User: The target is a bacterial HMA domain-containing protein: MIKTNFKITNLDCEACIKLSTMALKKLPSVQTVKINLESGATEVESNQELEWEDIKTALVEVDKIAEK

The starting binder is a nanobody, numbered sequentially along its chain: QVQLQESGGGLVQAGGSLRLSCAASGTIFEFIFDGWYRQAPGKERELVAGIFLHDDTDYADSVKSRFTISRDNAKNTVYLQMNSLKPEDTAVYYCAAMEESEPDQMYWGQGTQVTVSS

Predicted starting complex, target first:
């Protein structure tokens, strides 16, 4: 199980968390997603290493910006 | 393919109200999310109000208690009731809808201008 940590910079409501979680769960081998609303701190657990560009692209689809 | 069309925008004085509509057409299964976004000049687009399955609604703090999102499934239409409008609510408002698919697909409307004068 691989953990990938990053920050989502424009979270401001619970809907943003739900949409971001849905988008990240569609990435290959993702098992769990944890997002902190106040900080934007995000942890994704997956069976395979995730590509950073794929994470960014998934979140752009739901109008979110990720930073390492 | 799904198409979204906003209506109801326009010019209104501060303290006024507007009701935005977003009609969906095309091949539609059930949307898992409907939302209203807005973008003011020089700012990032922000989610204003959203409604998920089972009428689970969320609002941005800046519009909470003033705006209400609702959905009429028989008409495939989502509404945003905007009350007590302020000049800072001036923006282009976009509706968006997500259809569960592989991968999930977000659809966007063209946008409707809302201008609130003081």
């Amino acid at each position: 199980m691989i953990k990938t940590n990053f920050k989502i910079t424009n979270l401001d409501c619970e809907a943003c968390i739900k949409l971001s979680t849905m988008a990240l769960k569609k990435l290959p081998s993702v098992q769990t997603v944890k997002i902190n609303l106040e900080s934007g701190a995000t942890e994704v657990e997956s069976n395979q290493e995730l590509e950073w560009e794929d994470i960014k692209t998934a979140l752009v689809e739901v109008d979110k910006i990720a930073e390492k | 393919q799904v198409q979204l069309q906003e209506s109801g925008g326009g010019l209104v004085q501060a303290g006024g109200s507007l009701r935005l509509s977003c009609a969906a057409s095309g091949t539609i299964f059930e949307f898992i999310f409907d939302g209203w976004y807005r973008q003011a000049p020089g700012k990032e687009r922000e989610l204003v109000a959203g409604i998920f399955l089972h009428d689970d609604t969320d609002y941005a703090d800046s519009v909470k208690s003033r705006f209400t999102i609702s959905r009429d499934n028989a008409k495939n239409t989502v509404y945003l009731q905007m009350n007590s409008l302020k000049p800072e609510d001036t923006a282009v408002y976009y509706c968006a809808a997500m259809e569960e698919s592989e991968p999930d697909q977000m659809y966007w409307g063209q946008g409707t201008q809302v201008t609130v004068s003081s």

Where do they meet?

Advisor: The site covers the target's helical residues E14 to C16, K18, L19, M22, A23, K26, E61 and V62, and its loop residues D12, C13, D63 and I65. Every structure and binding effect here is a prediction, with no binder made or tested.

User: What does D58P/M98P do to the nanobody?

Advisor: It is predicted to be strongly deleterious. D58 in CDR2 forms a salt bridge with target K18, and M98 in CDR3 rests against target L19. With the prolines, no reliable complex emerges. Lost contacts or a strained backbone at either position could be responsible.

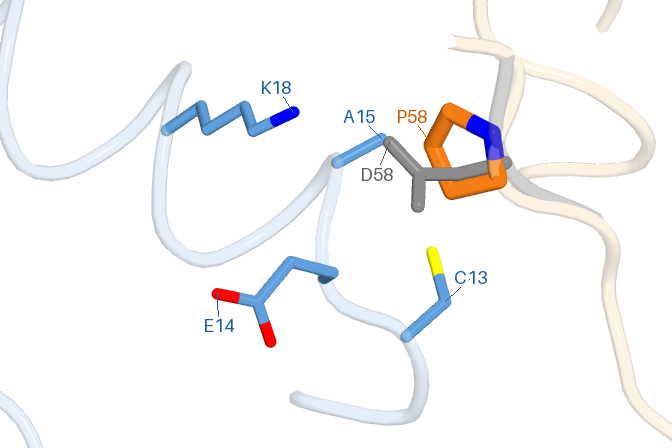
D58P is overlaid on the earlier pose near target E14, A15 and K18, with the old side chain gray, the new one orange and the target blue. In every panel, a dashed line is a polar contact in that particular model; the text follows the consensus of the predictions, so the two can differ.

User: And F52I?

Advisor: This is expected to hurt badly. The CDR2 ring lies against target A15, K18 and L19, whereas isoleucine gives no dependable binding pose. A smaller, branched side chain probably cannot span that surface.

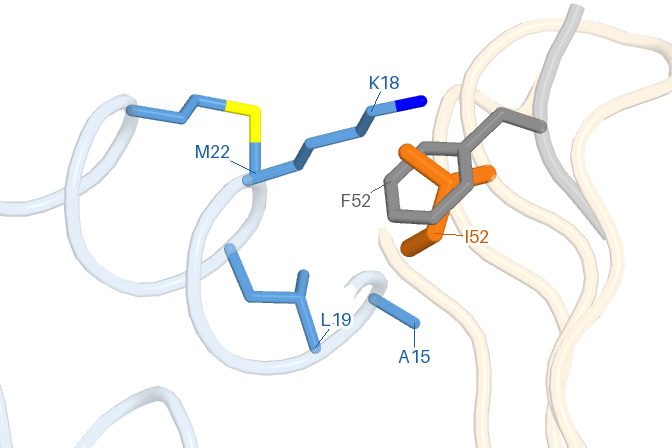
F52I is shown with target A15, K18, L19 and M22.

User: What about F33I?

Advisor: The prediction is strongly deleterious. F33 in CDR1 contacts target L19, and the mutation leaves the binding pose uncertain. Both residues are hydrophobic, so size or shape seems to matter.

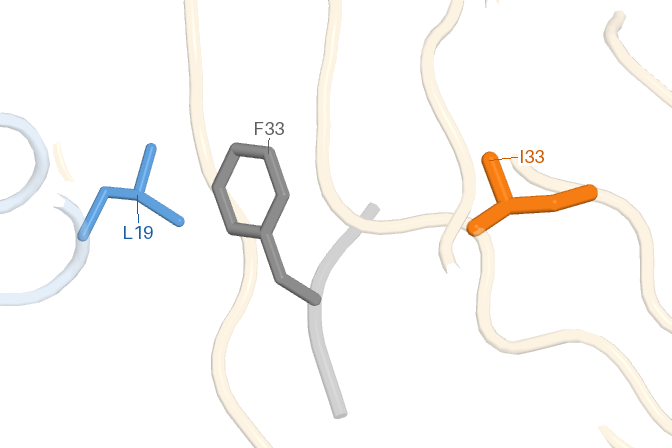
F33I is overlaid on the earlier pose beside target L19.

User: How does D104V/M106L fare?

Advisor: It is predicted to be strongly beneficial and becomes the best design so far. In CDR3, V104 gives up the aspartate's salt bridge to target K26 but nestles against M22, A23 and K26. Where M106 only grazed the target, L106 contacts V62 and makes a backbone-to-backbone hydrogen bond with E61.

Elsewhere, binder Q105 reaches target E61, and framework L47 gains contact with target C16 and a hydrogen bond involving the backbone with D12. Better nonpolar packing plausibly outweighs the lost charge pair, though neither mutation can be credited alone.

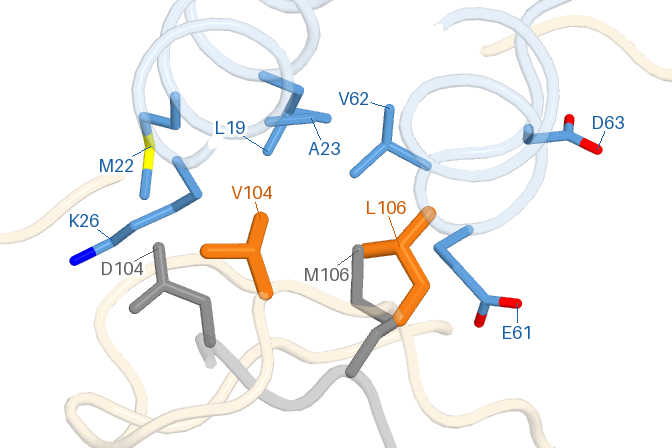
D104V/M106L is shown with target M22, A23, K26, E61 and V62.

User: What if F52W is added?

Advisor: It is expected to help, and it is carried forward. The larger ring keeps target A15, K18 and L19 and extends to M22, while binder F33 picks up target A15. The wider coverage apparently makes up for binder I32 easing off M22 and binder D56 losing its salt bridge to K18.

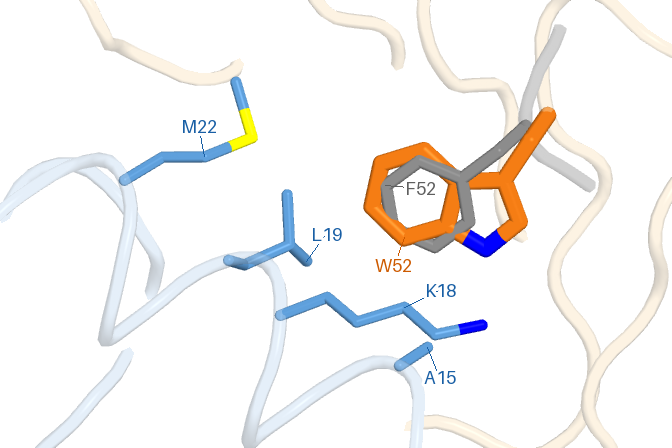
F52W is shown with target A15, K18, L19 and M22.

User: Does M98L change anything?

Advisor: It is predicted to be neutral, so the best design so far keeps M98. Methionine here touches target L19 and M22, and leucine only M22. Perhaps L19 is covered well enough by the binder's F33 and W52.

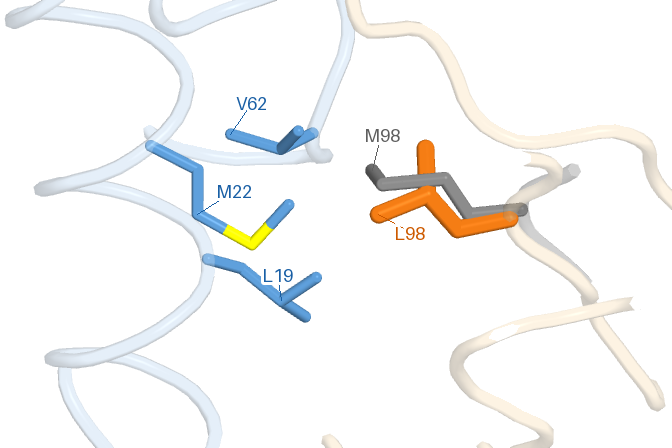
M98L is shown with target L19, M22 and V62.

User: What about W52Y/E102W/Q105R/L106N?

Advisor: Together they are expected to hurt severely, and no credible complex is modelled. The ring at 52 shrinks, CDR3's E102 loses the charge that pairs with target K26, Q105 turns positive beside target E61, and a polar residue replaces the leucine against target V62. Their effects cannot be separated.

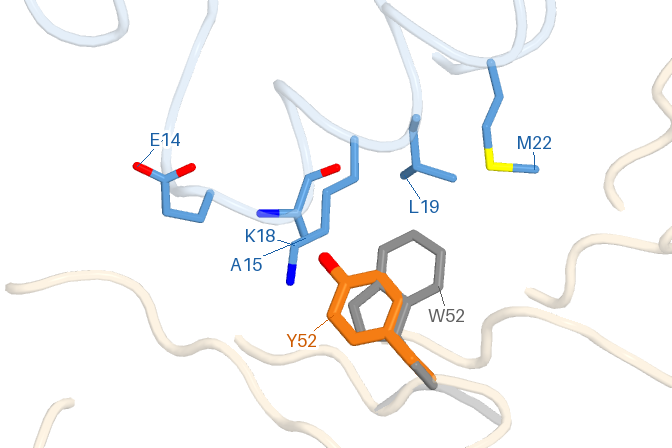
W52Y is overlaid on the earlier pose near target A15, K18, L19 and M22.

User: And Y59V/L106F?

Advisor: The pair is predicted to be strongly deleterious. Position 59 in CDR2 just brushes target C13 either way, but F106 loses the hydrogen bond to target E61 and the contact with V62. Binder V104 leaves target M22 and A23, and Q105 leaves E61, although binder E100 gains a salt bridge to K26. The ring may be too bulky for CDR3 to settle, but Y59V could also contribute.

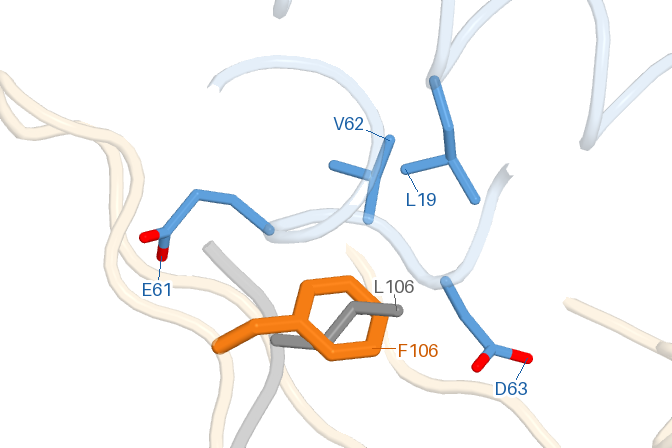
L106F is shown with target L19, E61, V62 and D63.

User: How about D58T/V104I?

Advisor: It is expected to hurt considerably. T58 keeps target A15 but loses E14 and the K18 salt bridge. I104, despite being larger, no longer contacts target M22, and binder F33 comes off A15. Either mutation could account for the decline.

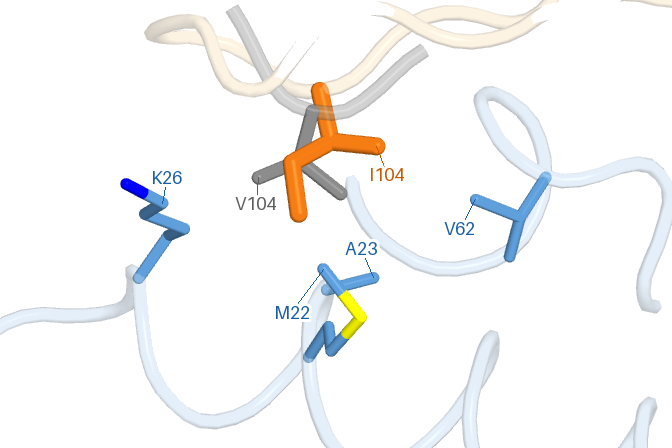
V104I is shown with target M22, A23, K26 and V62.

User: What does F33Y/D58Y do?

Advisor: The predicted effect is strongly deleterious. Y33 holds target L19 but not A15, while Y58 lies against target C13 and A15 with no charge for K18. Binder L47 also loses its D12 hydrogen bond and its contacts with A15 and C16, suggesting that the framework is nudged away.

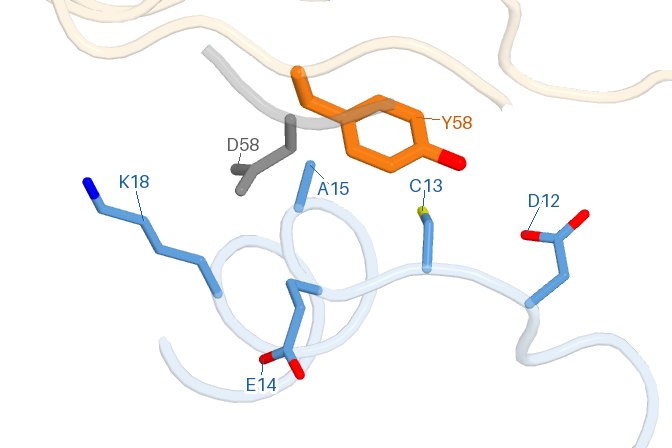
D58Y is shown with target D12, C13, E14, A15 and K18.

User: And D58N alone?

Advisor: It is expected to hurt greatly, with no trustworthy pose. Asparagine is nearly aspartate's shape but uncharged, which points to the salt bridge with target K18 as important.

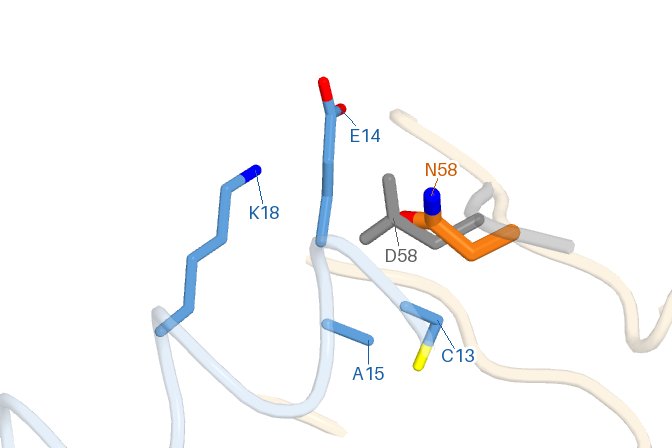
D58N is shown with target C13, E14, A15 and K18.

User: What about D58S?

Advisor: It is predicted to be deleterious, though less so than asparagine. Serine touches target C13 and A15 but gives up E14 and the K18 salt bridge. That again fits a need for negative charge, but the contacts do not explain why serine is better tolerated.

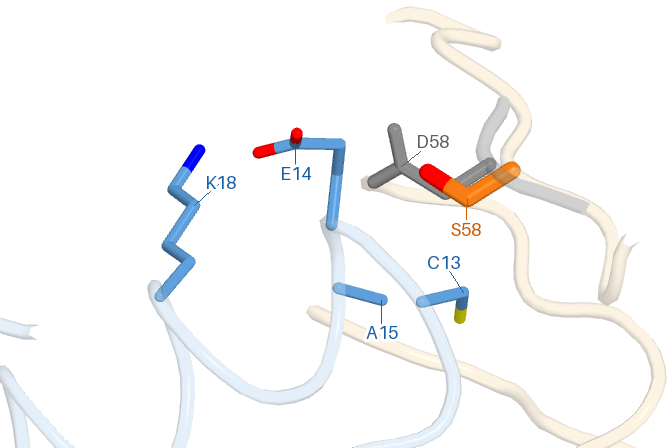
D58S is shown with target C13, E14, A15 and K18.

User: How does D58G/E102M do?

Advisor: A strongly deleterious effect is predicted. G58 scarcely reaches target A15, and M102 touches target K26 without pairing with its charge. Binder L47 loses target D12 and C13, and F33 shifts from A15 to M22. Binder I32 regains M22 and D56 pairs with K18 again, but this apparently cannot replace the original salt bridges.

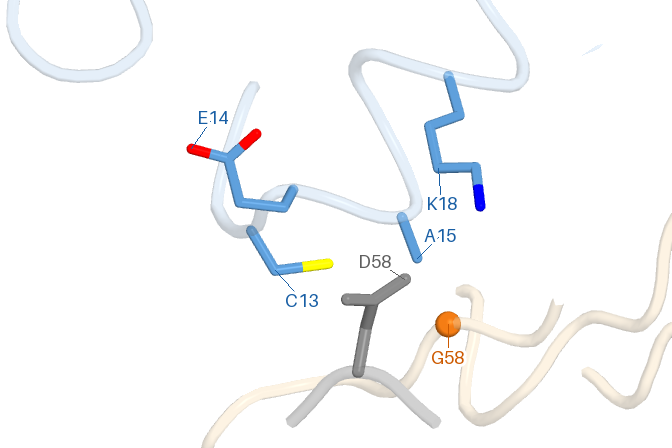
D58G is shown with target C13, E14, A15 and K18.

User: And F33N/L106W?

Advisor: It is expected to hurt badly, leaving no convincing complex. A small polar residue replaces the ring on target A15 and L19, and a very large ring replaces the leucine on target V62. Lost packing, crowding or both may be to blame.

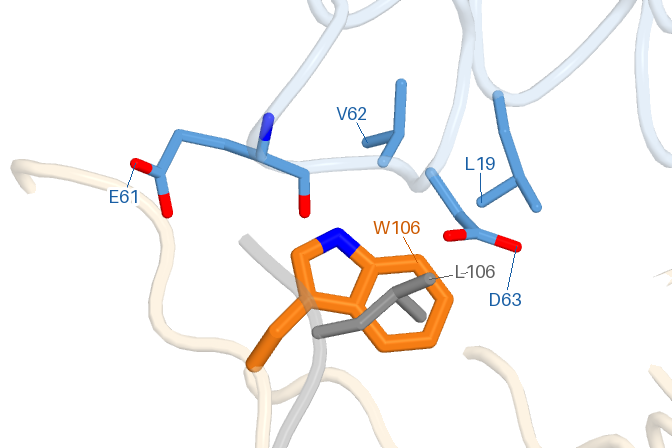
L106W is overlaid on the earlier pose near target L19, E61, V62 and D63.

User: What about I32F/F33Y/M98Y/V104E?

Advisor: This design is predicted to be strongly deleterious, and its pose is unresolved. It adds bulk at 32 and 98 and a hydroxyl at 33, around target L19 and M22, and puts a charge where valine meets target M22 and A23. That nonpolar patch may resist crowding and polar groups, but no single cause stands out.

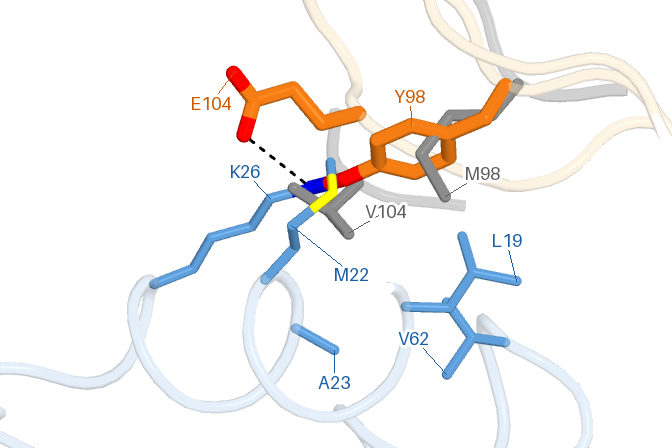
V104E and M98Y are shown with target L19, M22, A23, K26 and V62.

User: What does F31I/D34I/M98L/Q105R do?

Advisor: It is expected to help and becomes the best design so far. R105 keeps glutamine's contact with target E61 and adds a salt bridge, while L98 touches target M22 but not L19. Positions 31 and 34 in CDR1 have no lasting target contact before or after.

The new charge pair is a plausible cause, given that M98L alone is predicted to be neutral. However, Q105R is never isolated and also appears in an unfavorable combination, and the CDR1 mutations might act indirectly.

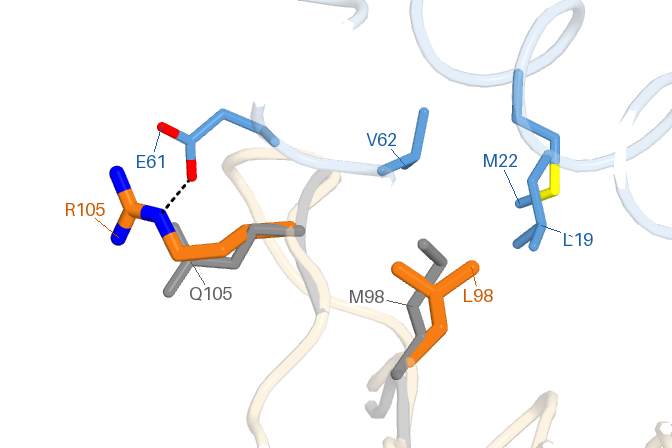
M98L and Q105R are shown with target L19, M22, E61 and V62.

User: Which design is best overall?

Advisor: The one carrying F31I/D34I/F52W/M98L/D104V/Q105R/M106L. It is predicted to bind far better than the start, with a confidently modelled interface.

Its sequence is: QVQLQESGGGLVQAGGSLRLSCAASGTIFEIIFIGWYRQAPGKERELVAGIWLHDDTDYADSVKSRFTISRDNAKNTVYLQMNSLKPEDTAVYYCAALEESEPVRLYWGQGTQVTVSS

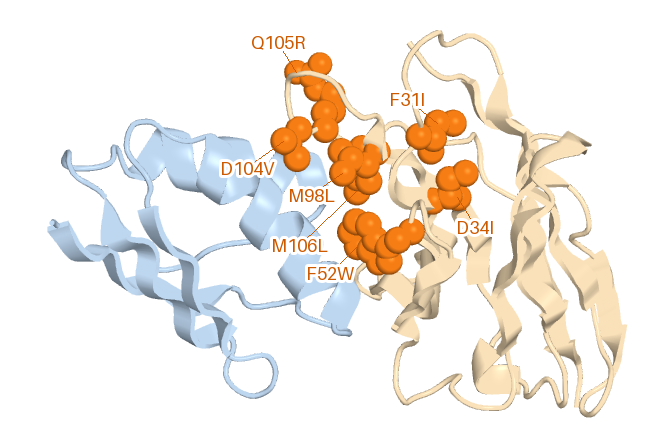
The whole final complex has the target in pale blue, the binder in pale orange and the side chains that differ from the start as orange spheres.

User: So what does this target want from a binder?

Advisor: The predictions favor nonpolar cover for the target's A15, L19, M22, A23 and V62. That means a large aromatic at binder position 52, preferably tryptophan, phenylalanine at 33, and methionine or leucine at 98. Valine at 104 and leucine at 106 are favored as a pair.

Around this core, they favor complementary charges, most clearly binder D58 against target K18. The best design also pairs binder E102 with target K26, R105 with E61 and framework R45 with D63, while framework L47 rests on target C13, A15 and C16.

They argue against removing the charge at 58 or putting isoleucine at 33 or 52. On weaker evidence from combined mutations, they also discourage prolines at 58 and 98, aromatic or polar residues at 106, and larger or charged residues at 104.